Client: The target is a Mor transcription activator domain-containing protein from Alphaproteobacteria: MSEQLSHDLIALLGDGAFIALVEAFGGTRVYIPVTPDADHEIAAAIGTDMAHRLGQRYAPAVLRIPLARAFRARHYRAKGLSNAQIARALGITESGVDKLFARMDDKPVKGSAQLSLDI

The starting binder is a nanobody: QLQLVESGGGLVQPGGSLRLSCEASGFPVRNLAMYWYRQAPGKQRELVAFILRRGVTDYADSVKGRFTISRDNAKNTVYLQMNSLRPEDTAIYYCVTFAYLNNKIGDYWGKGTPVTVSS

Modelled complex:
């Protein structure tokens, strides 16, 4: 569920809108209406065009938004955050961040969300 | 459409204080993850502080305890309060957000505001 949903959401929304979605709602359930207006919480977070794409693909539904910890950790590292800062941003321990990065270092690099999120 | 404008930089003596402002237009700041970076001449850009969409804040070790990031949703502005300034804080300071908005890829940078700490 979570790994496949993350992959599907990245493909649907792109990296930028996906990071916005998971930073805002990761680990929560969000209702996806058939026609999200500009005031809907999703549209406020990722823009009306991307909210519309979610509606077309999933509505009406409640989605459990993935935490996407590995994707977020990678994003934050690229932006210069330290492991301690990443841990605080993700709400996990520094050793948890170390484990996330260790798994990435041991896996083939690819342009998809197939990196393991088994933590 | 999303624009970030920094202000509040200037010349200040060591031990002094400045408050930098980053005013956003075109999107609510409450839904932006905002980062302050700085770049001194001849040096790499470095992360100074950030405030995430759900209010998580953190700082570079070199500024922790001296700088405070905050957000004022009514003014659509993020602040960086800089106290006990040191000559090594001299740099151009940028506010940045990384979000997909209005079909644009999400690297939105302000123009920068220079800070000089010198006697």
């Amino acid at each position: 569920m979570s790994e496949q949903l993350s992959h599907d959401l990245i493909a649907l929304l792109g990296d930028g809108a996906f990071i916005a979605l998971v930073e805002a709602f990761g680990g929560t359930r969000v209702y996806i209406p058939v026609t999200p207006d500009a005031d809907h919480e999703i549209a406020a977070a990722i823009g009306t065009d991307m909210a519309h794409r979610l509606g077309q693909r999933y509505a009406p539904a409640v989605l459990r938004i993935p935490l996407a910890r590995a994707f977020r950790a990678r994003h934050y590292r690229a932006k210069g955050l330290s492991n301690a800062q990443i841990a605080r941003a993700l709400g996990i321990t520094e050793s948890g961040v170390d484990k996330l990065f260790a798994r990435m270092d041991d896996k083939p690099v690819k342009g998809s969300a197939q990196l393991s999120l088994d933590i | 459409q999303l624009q970030l404008v920094e202000s509040g930089g200037g010349l200040v003596q060591p031990g002094g204080s400045l408050r930098l402002s980053c005013e956003a237009s075109g999107f609510p700041v409450r839904n932006l993850a905002m980062y302050w970076y700085r770049q001194a001449p001849g040096k790499q850009r470095e992360l100074v502080a950030f405030i995430l969409r759900r209010g998580v804040t953190d700082y570079a070790d070199s500024v922790k305890g001296r700088f405070t990031i905050s957000r004022d949703n009514a003014k659509n502005t993020v602040y960086l309060q800089m106290n006990s300034l040191r000559p090594e804080d001299t740099a151009i300071y940028y506010c940045v957000t990384f979000a997909y908005l209005n079909n644009k890829i999400g690297d939105y940078w302000g123009k920068g505001t220079p800070v000089t700490v010198s006697s």

Where does it sit?

Consultant: On a mostly helical surface that includes target E23, K79, L81 and R88, using all three CDRs and some framework. Numbering is sequential along each chain, not by an antibody scheme. Every structure and outcome here is a computer prediction, not a measurement.

Client: The first step is R53->V in the binder's CDR2, where arginine touches target A20 and forms a salt bridge with E23. How does binding change?

Consultant: Predicted binding improves, and this becomes the incumbent, the best design so far and the base for further mutations. Valine rests against target E23 and A24, so compact packing may serve better here than the charge pair.

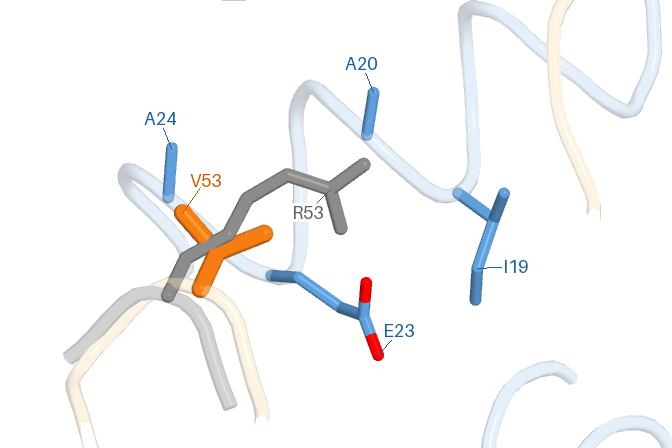
R53->V beside target I19, A20, E23 and A24, with the old side chain gray, the new one orange and target residues blue. Dashes in these pictures mark polar contacts in a single prediction; the text follows the consensus of the predictions, so the two can differ.

Client: In CDR3, D107 forms a salt bridge with target K79. How would D107->Q fare against the incumbent?

Consultant: Likely far worse, with no reliable placement on the target. Glutamine is uncharged, which suggests this incumbent depends on the bridge.

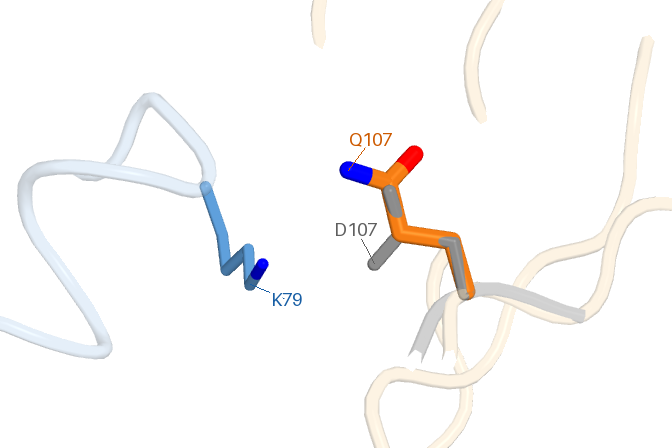
D107->Q, overlaid on the earlier design's pose, beside target K79.

Client: Binder F50 lies against target L81 and Q85. Does F50->L weaken binding?

Consultant: Yes, sharply in the prediction, and the binding mode becomes uncertain. Leucine probably cannot cover that patch as the broad ring does.

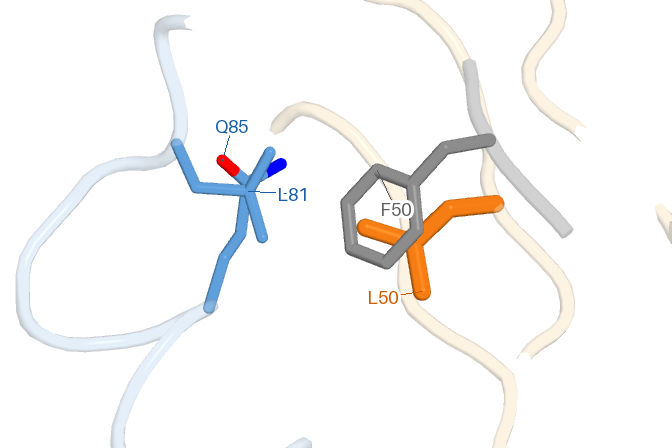
F50->L beside target L81 and Q85.

Client: Binder R54 hydrogen-bonds to the target backbone from E23 through G26 and leans on F25. Is R54->K beneficial, detrimental or neutral?

Consultant: Strongly detrimental as modelled, with no convincing complex. Lysine keeps the charge, so what matters is probably arginine's ability to donate hydrogen bonds to several carbonyls at once.

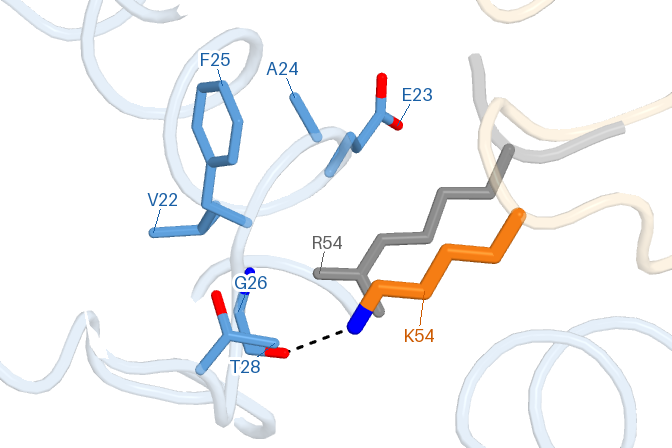
R54->K beside target V22 through G26 and T28.

Client: A33 in CDR1 only grazes target E23. Should A33->S keep, gain or lose binding?

Consultant: It likely gains, and joins V53 in the incumbent. The new hydroxyl hydrogen-bonds to target E23, plausibly giving the carboxylate a partner with little added bulk. Elsewhere, a few packing contacts drop away, while binder D58 settles against target R88.

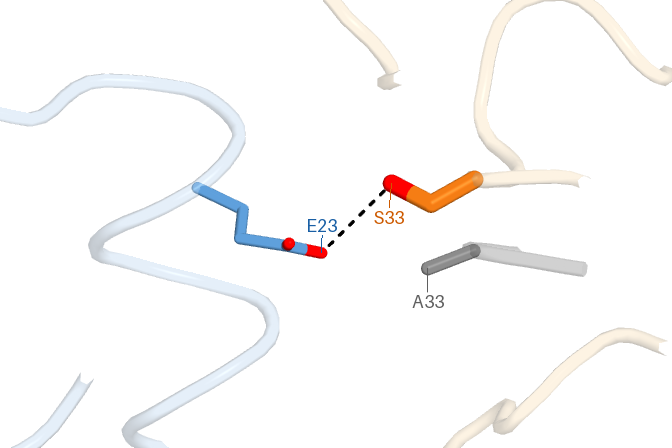
A33->S beside target E23.

Client: I105 in CDR3 touches target G16. True or false: I105->F would boost affinity.

Consultant: True, predicted affinity rises greatly, and the mutation is carried forward. Phenylalanine keeps target G16 and also reaches I19 and H75. The larger ring seems to bridge two helical stretches that isoleucine cannot span.

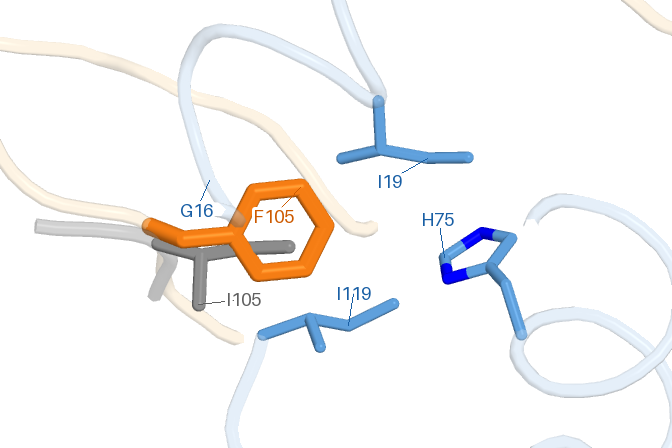
I105->F beside target G16, I19, H75 and I119.

Client: Binder S33 has that hydrogen bond to target E23. What does S33->W do?

Consultant: It severely erodes predicted binding, leaving no dependable pose. The hydroxyl is gone, and tryptophan probably overfills a space that accommodates alanine or serine.

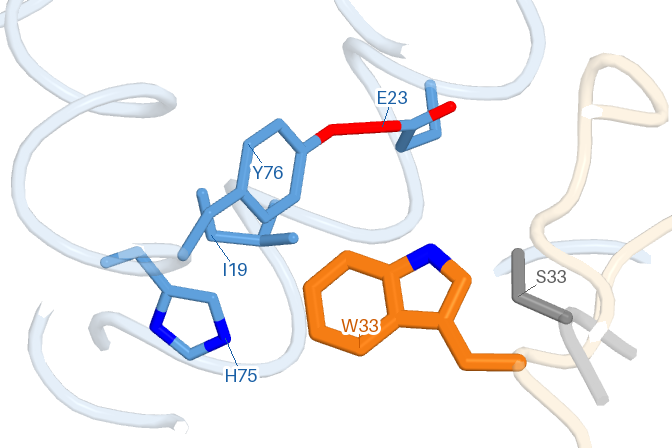
S33->W beside target I19, E23, H75 and Y76.

Client: Binder Y35 just brushes target H75, Y76 and L81. How would Y35->E compare with the incumbent?

Consultant: Likely far worse, and the binder cannot be placed with confidence. Such light contacts don't explain that. Removing the ring or putting a charge near nonpolar surface could contribute.

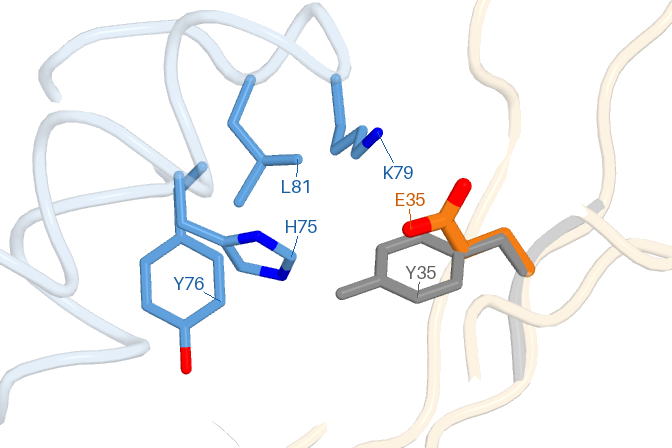
Y35->E, overlaid on the earlier design's pose, beside target H75, Y76, K79 and L81.

Client: Binder D58 contacts target Q85 and forms a salt bridge with R88. Does D58->L weaken binding?

Consultant: Yes, the computed loss is large. Leucine still touches both and adds target A89, but cannot pair with a charge, and binder F50 loses target Q85. Nonpolar contact appears a poor substitute for this bridge.

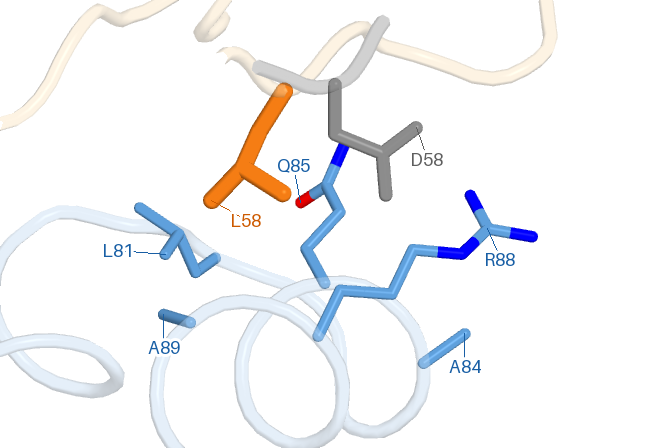
D58->L beside target L81, A84, Q85, R88 and A89.

Client: Binder V56 rests on target R88. Which label fits V56->L: beneficial, detrimental or neutral?

Consultant: Neutral in the prediction, so valine stays. Leucine only skims target R88 and A89, suggesting that close packing here is dispensable. Elsewhere, binder N103 meets target D49, and binder D107 loses its salt bridge.

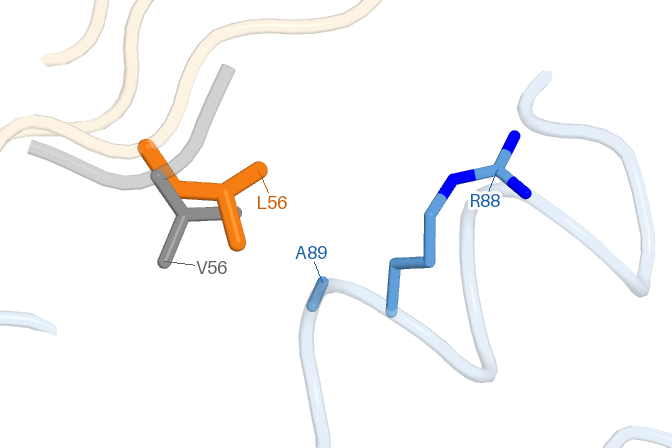
V56->L beside target R88 and A89.

Client: Y100 in CDR3 covers target G16, A17, I46 and M50. Is Y100->L expected to keep, gain or lose binding?

Consultant: It is expected to lose binding. Leucine retains only target A17, and the bridge from binder D58 to target R88 also goes. The patch probably needs the ring's reach.

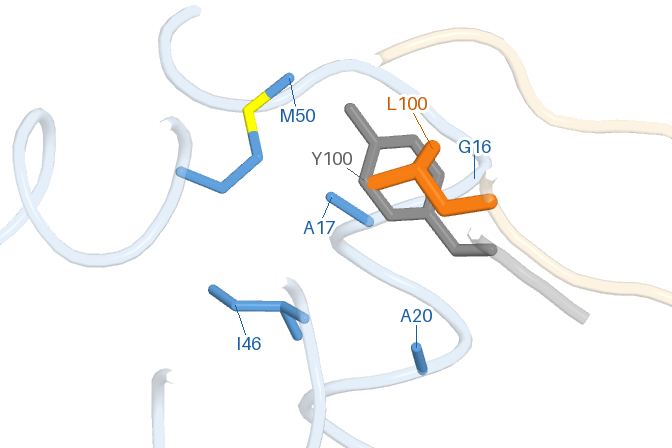
Y100->L beside target G16, A17, A20, I46 and M50.

Client: Back to binder Y35, lightly touching target H75, Y76 and L81. True or false: Y35->L would raise affinity.

Consultant: False; predicted affinity falls steeply. Leucine grazes only target L81, while binder L52 and V53 lose target Y76 and E23 respectively. Since both acidic and nonpolar replacements fare badly, tyrosine may be supporting the neighboring interface residues.

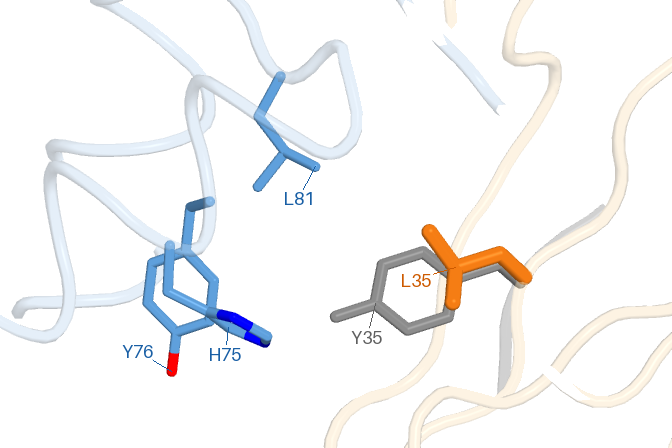
Y35->L beside target H75, Y76 and L81.

Client: Binder D107 still pairs with target K79. How does D107->Q change binding in the present incumbent?

Consultant: It leaves predicted binding about level, so aspartate stays. Glutamine touches target L117, and binder Y37 and W109 meet target L115. The same mutation is very costly before S33 and F105 are present, so those residues, or the new contacts with the target's tail, may make the bridge dispensable.

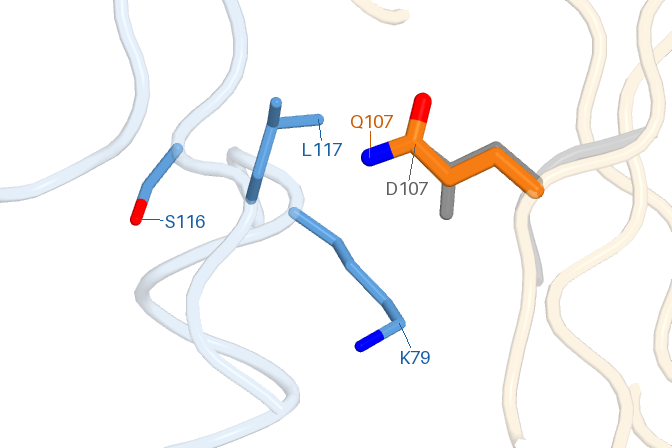
D107->Q beside target K79, S116 and L117.

Client: Binder L52 sits against target Y76 and A89. How would L52->I fare?

Consultant: Likely worse than the incumbent. Isoleucine keeps target A89 but loses Y76, and binder V53 slips off target E23. The size is unchanged, so branching nearer the backbone probably spoils the fit.

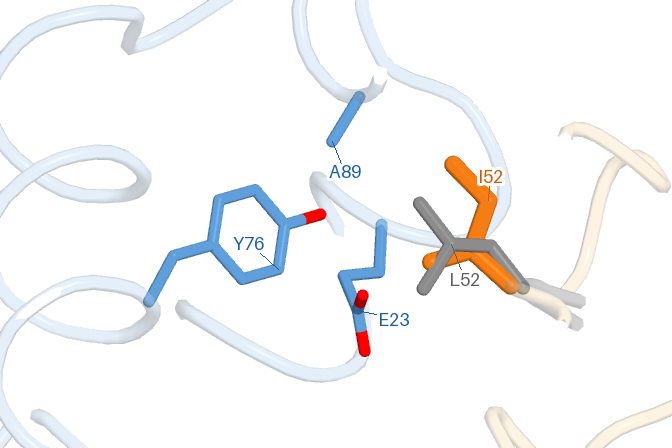
L52->I beside target E23, Y76 and A89.

Client: At that same spot by target Y76 and A89, does L52->H weaken binding?

Consultant: Yes, heavily by prediction, with no trustworthy arrangement of the pair. A flat, polar ring likely suits this space even less than isoleucine does.

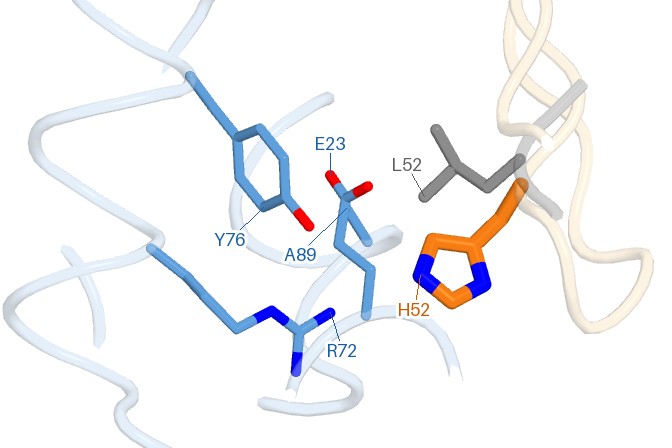
L52->H beside target E23, R72, Y76 and A89.

Client: Binder Y59 hydrogen-bonds through its backbone to target Q85. Is the step Y59->F beneficial, detrimental or neutral?

Consultant: Neutral as computed, and the incumbent stands. Phenylalanine keeps the backbone bond, so the tyrosine hydroxyl seems to add little.

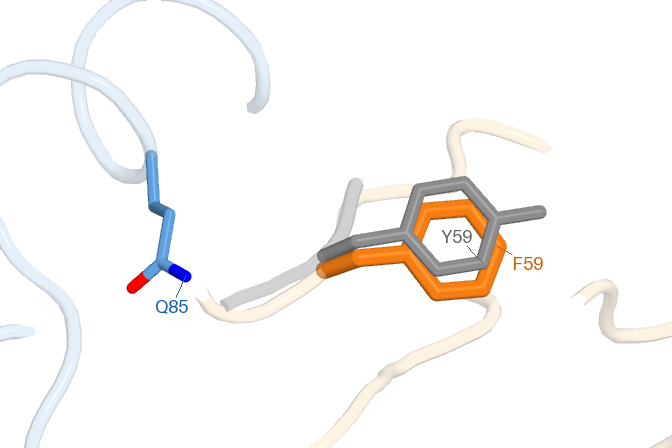
Y59->F beside target Q85.

Client: Which design ranks best overall?

Consultant: The one with R53->V + A33->S + I105->F, predicted to bind far better than the start, with a confidently modelled interface: QLQLVESGGGLVQPGGSLRLSCEASGFPVRNLSMYWYRQAPGKQRELVAFILVRGVTDYADSVKGRFTISRDNAKNTVYLQMNSLRPEDTAIYYCVTFAYLNNKFGDYWGKGTPVTVSS

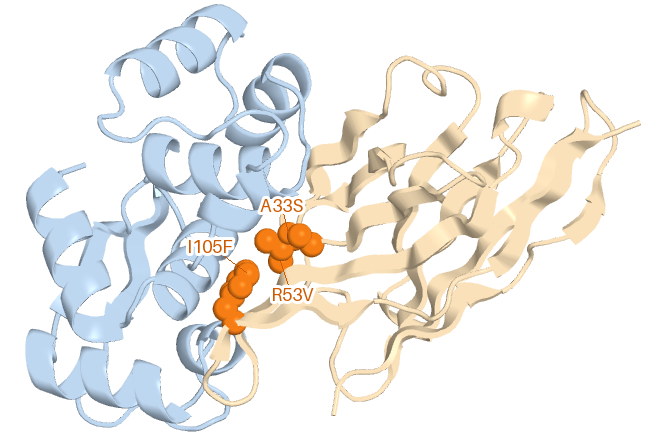
The whole final complex, target pale blue and binder pale orange, with the side chains from R53->V + A33->S + I105->F as orange spheres.

Client: So what does this target want from a binder?

Consultant: The predictions favor aromatic rings on its nonpolar patches: binder F105 on target G16, I19 and H75, binder Y100 reaching target I46 and M50, and binder F50 on target L81. They also favor tyrosine at binder position 35 despite its light contacts, leucine at 52 and compact valine at 53.

The preferred polar partners are specific: a small hydroxyl at binder 33 for target E23, arginine at 54 for the target backbone around A24 and G26, and an acid at 58 for target R88. Binder positions 56 and 59 tolerate the conservative mutations tried, while 107 tolerates losing its charge only in the later incumbent.

The predictions argue against swapping the rings at binder 35, 50 or 100 for leucine, adding an acid at 35, crowding 33, reshaping 52, making 58 nonpolar, or treating lysine as a substitute for arginine at 54.